# A minibinder for a Crinkler effector domain

The target is a Crinkler effector protein N-terminal domain-containing protein from the fungus Rhizophagus irregularis; the sequence used may be just one of its domains. The site combines strands, nearby loops and parts of helices, and includes several lysines. The 65-residue binder meets it with two helices and the loop between them.

Target sequence: MPPKKAPIYCLVNGDPENSVFGIKYDKNTTVDELKEIIYTKKKNAFADIDYPDLTLYKVNINLNTDNPQRTALTTPNATIVGDFGGQVLRPMDNIEEKFPTPANGHIHVIVDVPAVPATIGK

Starting binder: DELEEIILRRTIRSFREAIENYKESKEYGMPEYIIELQKKFTIELKELVKELKKRRKERRLKENN

Structure prediction before any mutation:
Amino acid sequence: MPPKKAPIYCLVNGDPENSVFGIKYDKNTTVDELKEIIYTKKKNAFADIDYPDLTLYKVNINLNTDNPQRTALTTPNATIVGDFGGQVLRPMDNIEEKFPTPANGHIHVIVDVPAVPATIGK
Amino acid sequence: DELEEIILRRTIRSFREAIENYKESKEYGMPEYIIELQKKFTIELKELVKELKKRRKERRLKENN
């Protein structure tokens, strides 16, 4: 039997690094489906948005070693692209194609929740 | 009341999620410091659920008197 496939580990942008969570997927799973799974799993975190409003970024943050990306997780002004090298995932991208060999002890996806627009009067 | 019940339900959900994350992190080889922090978080949530249930029980006893 082949080894059990490791999940894709995700972190909501701004959460502490111990809040990482794994998402299981299959060969047909798309980024759009991953958004829906994340939304359902972390429903307390996403009270005022729908799952299509999430933006997912591909990252490769190693939690097994001391490194600048891991340190940036606790840095107040860290940016997803600049500090984590995040690359936006498109809704129709296939997860297995984007993450063919996800490394153990890494964060693979940063979940970005859109800022609530400054809604004037409403 | 309805608000306190909503808070209790959400806290129980968070506790279940935290347990699942802790178990998965152990199985899939997250670093030990992550696993220990997640363990502490599950304990904190368990205690919070107990406190919220205690408050609900005390309120219901007052309503019956």

All structures and binding changes here are a model's predictions, not experimental observations. Each trial makes replacements in the incumbent, the best binder up to that point.

## Helix 1 and the target's strands

Trial 1 makes E2→R + E24→M, and computed binding goes up. Binder E24 gives up a salt bridge to target K41, but M24 packs against target P7, G22 and K24 and keeps the backbone hydrogen bond to Y9. Position 2 has no lasting contact either way, so methionine's flexible, nonpolar chain is the likelier cause. Both replacements carry forward.

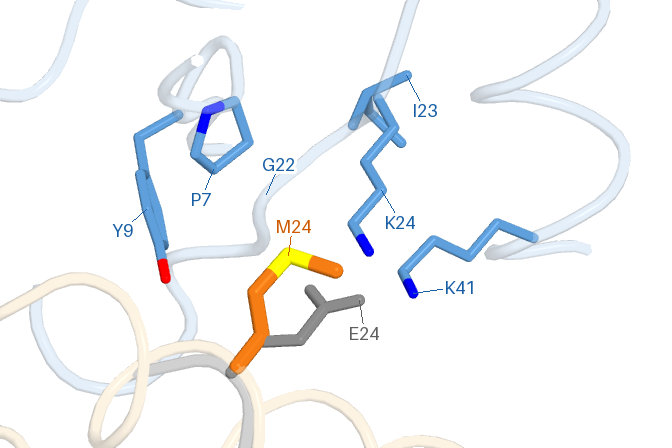
E24→M near target P7, Y9, G22, K24 and K41, with the old side chain gray, the new one orange and target residues blue. In every panel, a dashed line is a polar contact in that particular model; the description keeps to bonds found in a majority of the models.

In trial 2, E17→Q + M24→D is computed to be unfavorable. Binder Q17 rests against target K41, which the glutamate only grazes. D24 keeps the bond to target Y9 but loses methionine's packing, probably because it is too short and polar for that surface. The incumbent stays.

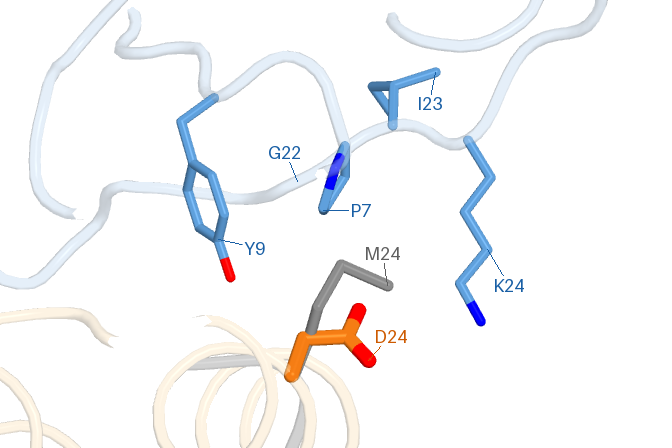
M24→D beside target P7, Y9, G22 and K24.

Trial 3, E17→D + I34→F, is predicted to be strongly deleterious, and the model cannot place the binder reliably. In the incumbent, I34 nestles against target E17, N18 and L63, where a rigid ring may not fit. Shortening binder E17, on the fringe of target K41, could also contribute.

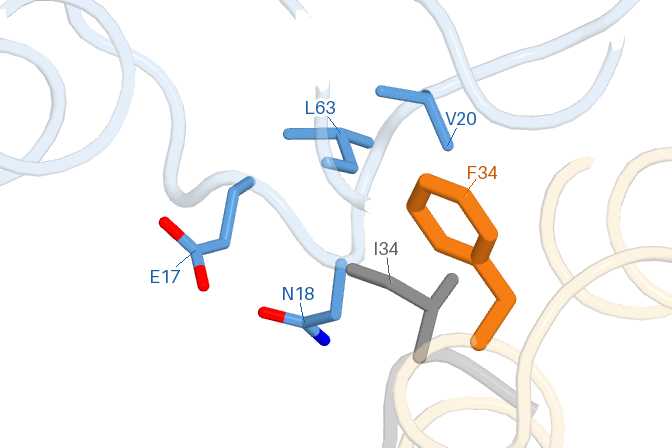
I34→F overlaid on the incumbent's pose, with target E17, N18, V20 and L63.

With R13→M + N21→H in trial 4, computed binding goes down sharply. M13 loses the arginine's packing on target K43, while H21 still lies against target F21. These contacts do not fully explain so large a drop.

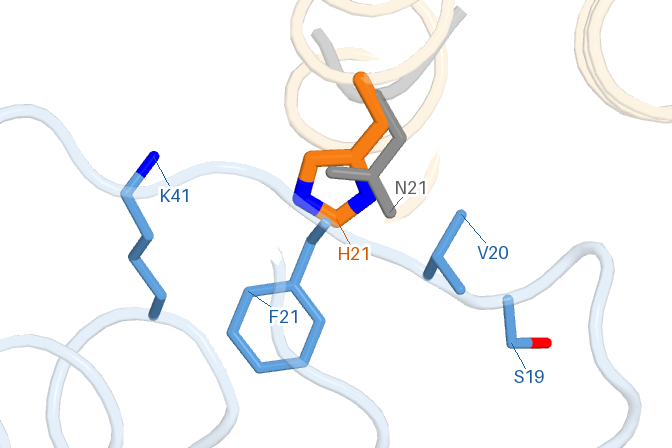
N21→H near target V20, F21 and K41.

## The connecting loop and its flanking helices

Trial 5 tests E20→G + P31→Q + Y33→F, which is computed to be very unfavorable. No dependable pose emerges. Binder P31 had packed on target L63 and N64, and Y33 had hydrogen-bonded to target E17 and R70, which phenylalanine's side chain cannot do. Binder E20 makes little contact, but glycine there may loosen the helix.

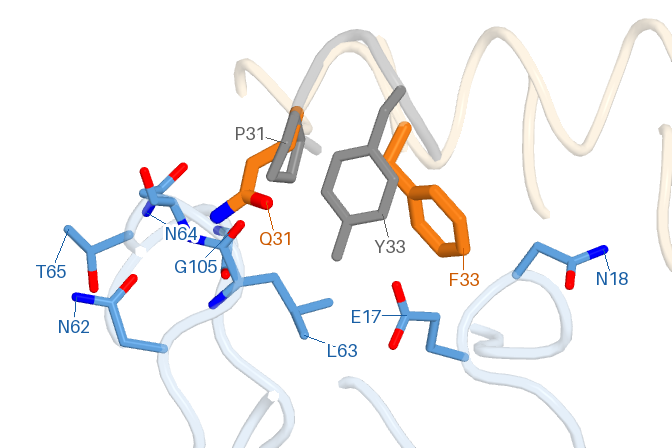
Y33→F + P31→Q superimposed on the incumbent's pose, near target E17, L63 and N64.

For trial 6, E20→I + E27→N + Y33→M, computed binding goes far down and the binder's placement is uncertain. Asparagine cannot reproduce binder E27's salt bridge to target K4, and methionine is a poor partner for the charged E17 and R70 of the target. Either loss could matter more than the peripheral change at 20.

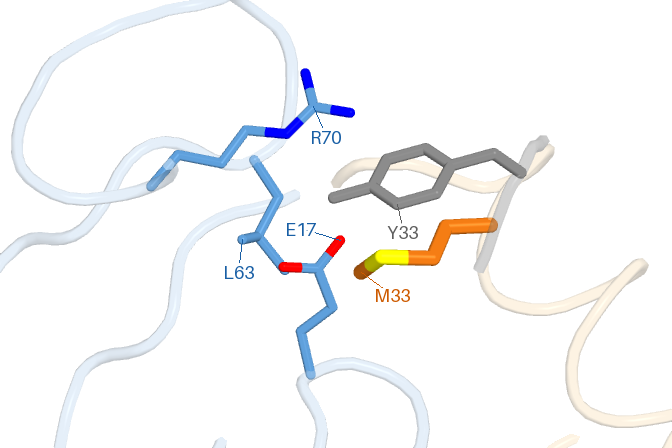
Y33→M laid onto the incumbent's pose, with target E17, L63 and R70.

Trial 7's M30→T + Y33→K is predicted to be highly deleterious, again without a trustworthy complex. Threonine may be too short to reach target Y9 and G105 as M30 does. Lysine at 33 could pair with target E17 but might be repelled by R70.

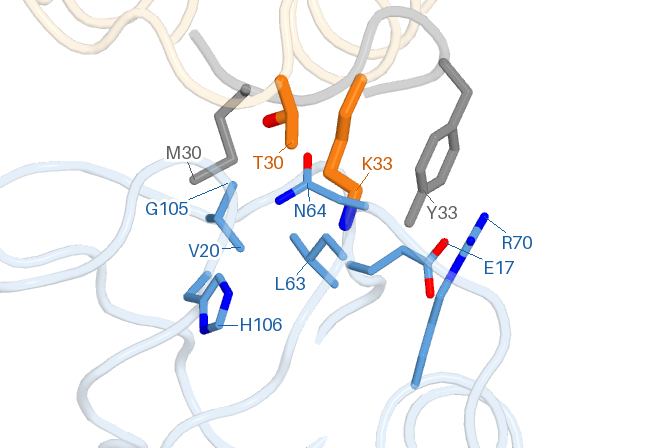
M30→T + Y33→K on the incumbent's pose, near target E17, R70 and G105.

In trial 8, M24→D + S25→A makes computed binding go down. D24 forms a salt bridge with target K24 but again lacks methionine's packing. A25 only brushes target Y9, losing the backbone hydrogen bond seen with serine. The new charge pair apparently cannot cover these losses.

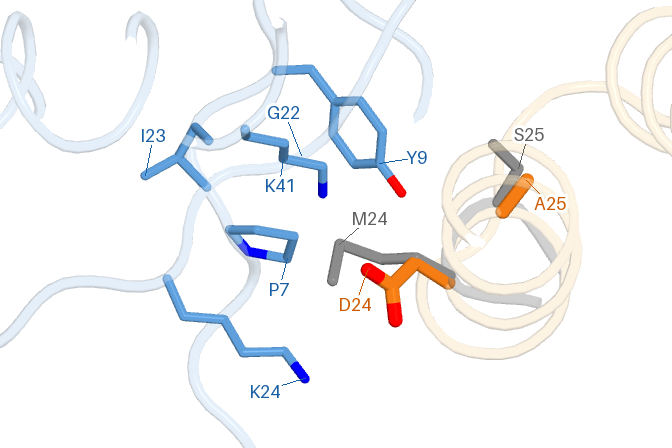
M24→D + S25→A beside target P7, Y9, G22 and K24.

Trial 9, R13→F + Y33→H, is computed to be favorable. F13 packs on target K41 as well as K43, plausibly laying its ring along the lysines' carbon chains while removing a like charge. H33 loses tyrosine's packing but keeps the hydrogen bonds to target E17 and R70.

Elsewhere, binder E17 gains packing on target K41 and a salt bridge to K42, binder N21 hydrogen-bonds to K41, and binder I34 loses touch with target L63. The credit cannot be divided, and both replacements join the incumbent.

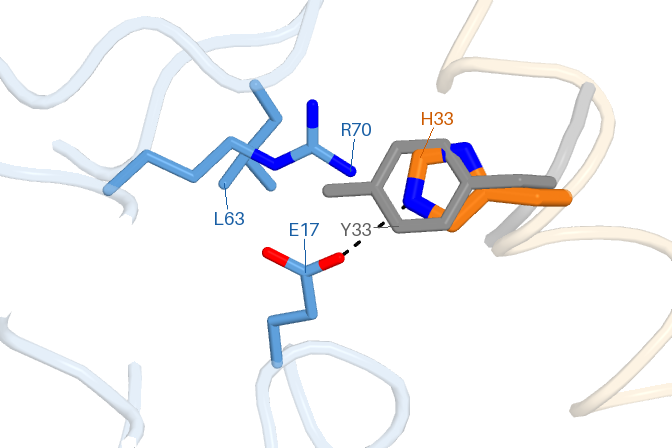
Y33→H with target E17, L63 and R70.

## Along both helices and the target's loops

Trial 10 makes R10→I + E27→K + Y28→F and is predicted to be deleterious. K27 turns a salt bridge with target K4 into a meeting of like charges, the most obvious liability. I10 still packs on target N44 but loses the backbone hydrogen bond. F28 keeps target A6 and P7 while trading K4 and K24 for K5.

Binder E17 also switches from target K42 to K41, and binder N21 leaves K41 for the backbone of target V20 and G22. The incumbent is retained.

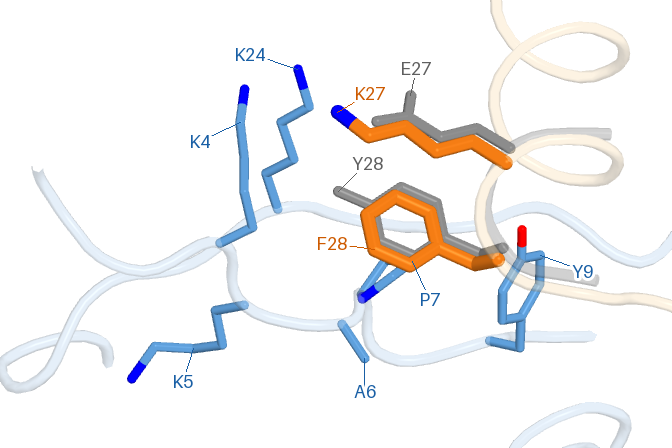
Y28→F + E27→K near target K4, K5, A6, P7 and K24.

Computed binding goes down steeply in trial 11, M24→W + H33→M, and the pose is unresolved. Tryptophan may be too bulky for the surface methionine covers at target P7, G22 and K24. M33 is also unlikely to replace histidine's hydrogen bonds, so position 24 cannot be blamed alone.

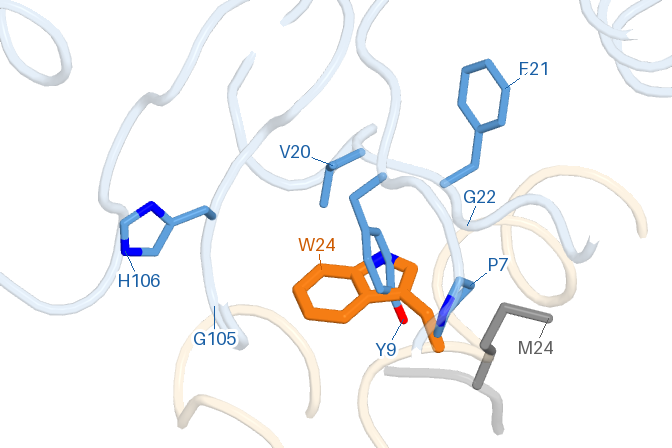
M24→W overlaid on the incumbent's pose, with target P7, Y9, F21 and G22.

G29→L + Q38→T, in trial 12, is computed to be strongly unfavorable. The model finds no reliable arrangement. Binder Q38 had hydrogen-bonded to the backbone of target N18 and V20, perhaps beyond threonine's reach. G29 only skims target G105, but may allow a loop conformation that leucine resists.

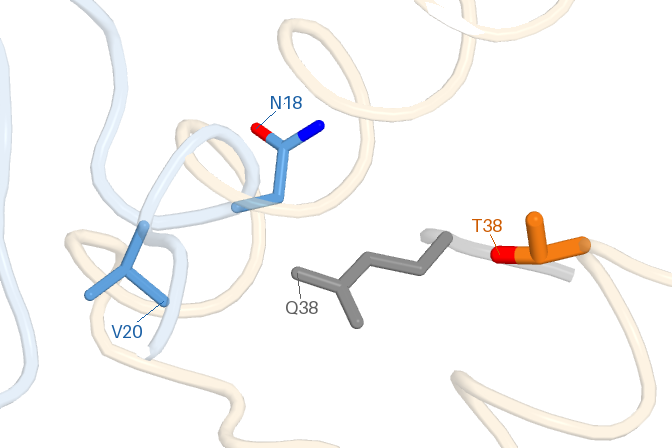
Q38→T placed on the incumbent's pose, beside target N18 and V20.

Trial 13 combines F13→Y + S25→W + M30→L, a set predicted to be severely deleterious. With no credible pose, the cause is unclear. Tryptophan may crowd target Y9 where the small S25 sits, and branched leucine may fit Y9 and G105 less well than M30. Tyrosine adds just a hydroxyl to the ring lying on target K41 and K43.

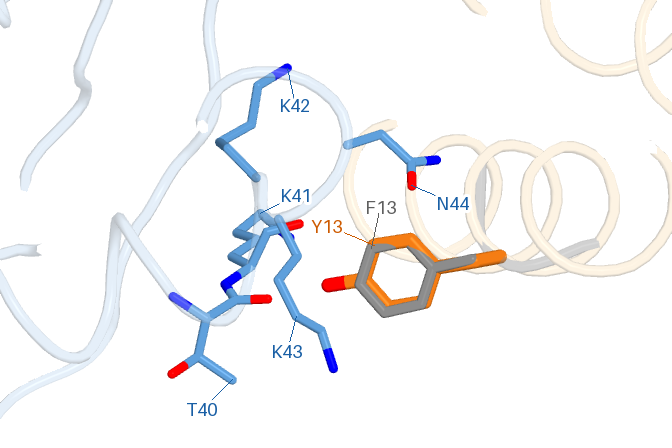
F13→Y on the incumbent's pose, near target K41, K42, K43 and N44.

In trial 14, R10→L + Y28→F + P31→F sends computed binding far down, leaving the docking uncertain. R10's contacts with target N44 and Y28's with the target's N-terminal loop are both at stake. Since F28 still packs in trial 10, suspicion falls more on losing P31, which contacts target L63 and N64 and may brace the binder's loop.

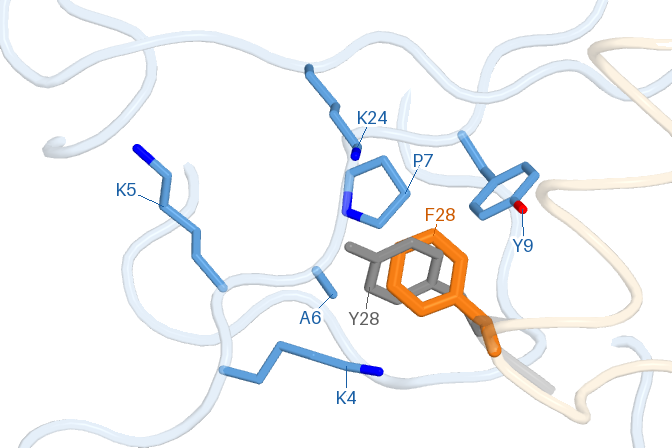
Y28→F superimposed on the incumbent's pose, with target K4, A6, P7 and K24.

## Around target K41 and N44

Trial 15, R10→D + S14→D + N21→D, is predicted to be beneficial. D10 preserves the packing and backbone hydrogen bond at target N44, and D14 adds packing to serine's hydrogen bond there. D21 stays against target F21 and turns its hydrogen bond with K41 into a salt bridge.

Binder E17 moves its salt bridge from target K42 to K41, while binder E20 loses its own to K41. Added negative charge plausibly suits this lysine-rich patch, though no single aspartate is isolated. All three carry forward.

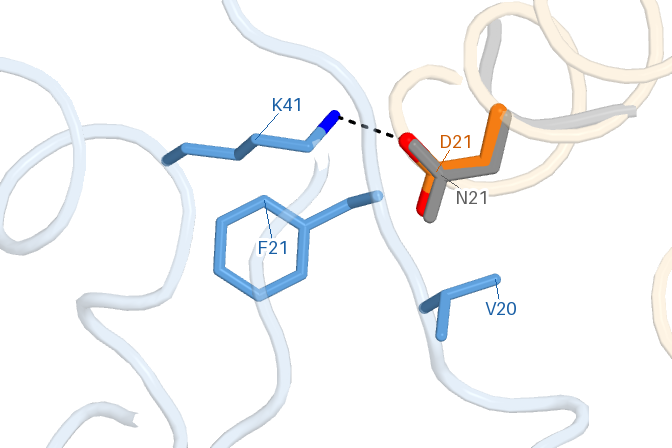
N21→D beside target V20, F21 and K41.

Trial 16's E17→D + D21→Y is computed to be highly unfavorable and yields no convincing pose. Both binder residues had formed salt bridges with target K41. Tyrosine removes one charge and adds bulk near target F21, while aspartate may hold the other charge too far away.

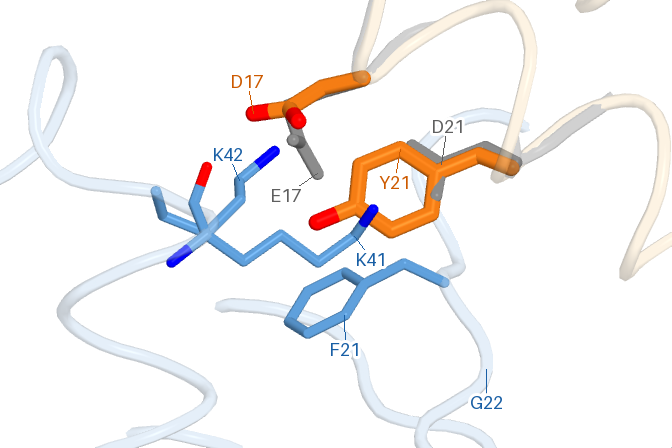
D21→Y + E17→D laid onto the incumbent's pose, near target F21, G22, K41 and K42.

With D21→A + M24→Q in trial 17, computed binding goes down greatly. A21 loses target F21 and K41 and merely grazes V20. Q24 packs on target P7, Y9 and G22, keeps the bond to Y9 and adds one to the G22 backbone, though it leaves K24. The loss at 21 looks the likelier cause.

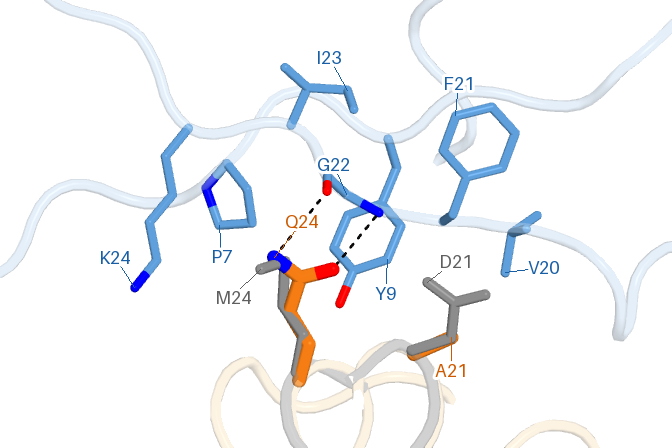
M24→Q + D21→A with target P7, Y9, V20, F21 and G22.

Trial 18 makes E17→Q + L37→E and is predicted to be neutral. Binder Q17 holds target K41 by a hydrogen bond instead of a salt bridge, and binder E20 regains its salt bridge there, perhaps compensating. E37 packs on target N18 as leucine does. The incumbent remains.

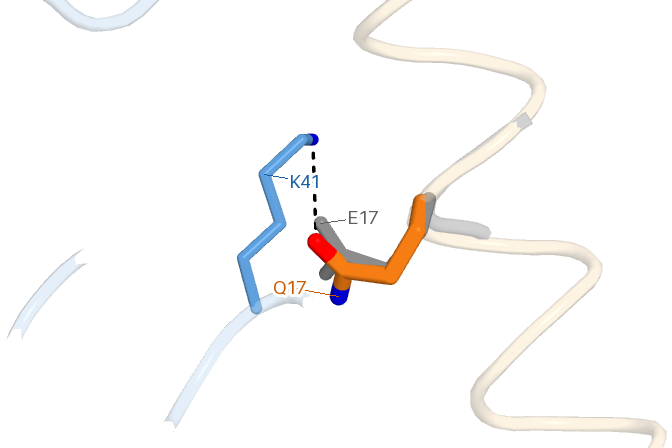
E17→Q next to target K41.

In trial 19, E17→D + E27→I + P31→K is computed to be very unfavorable, with no well-defined complex. The set shortens an acid paired with target K41, removes the acid paired with K4, and replaces the proline lying on target L63 and N64. Any of these could be responsible.

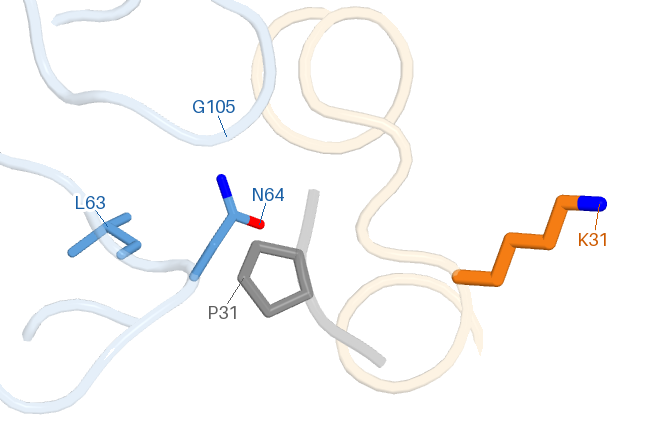
P31→K overlaid on the incumbent's pose, with target L63, N64 and G105.

## The interface as a whole

The best design comes from trial 15 and carries E2→R + R10→D + R13→F + S14→D + N21→D + E24→M + Y33→H. Its predicted binding is far better than the starting binder's, and its interface is modelled with confidence.

Final binder: DRLEEIILRDTIFDFREAIEDYKMSKEYGMPEHIIELQKKFTIELKELVKELKKRRKERRLKENN

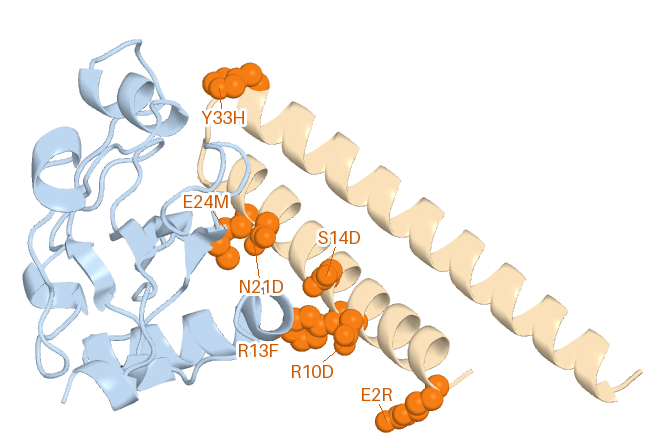
The final complex, with the target pale blue, the binder pale orange and side chains that differ from the start as orange spheres.

On helix 1, the predictions favor acids facing the target's lysines: binder E17 and D21 at K41, and binder E27 at K4. Glutamine appears tolerable at 17. Binder D10 and D14 engage target N44, and F13 supplies a ring against K41. Position 24 appears to want a long, flexible, uncharged chain over target P7, G22 and K24, followed by a small S25 at target Y9 and an aromatic Y28 on the N-terminal loop.

In the binder's loop and helix 2, the predictions favor keeping G29 and the packing of M30, P31 and I34. Position 33 suits a polar ring that bonds to both E17 and R70 of the target, and Q38 provides the reach to the target's backbone at N18 and V20. Position 37 seems more permissive.

The predictions disfavor aspartate at binder 17 or 24, positive charge at 27, large rings at 21, 24, 25 or 34, and nonpolar side chains or lysine at 33. Because every trial combines replacements, these preferences for individual positions remain inferences.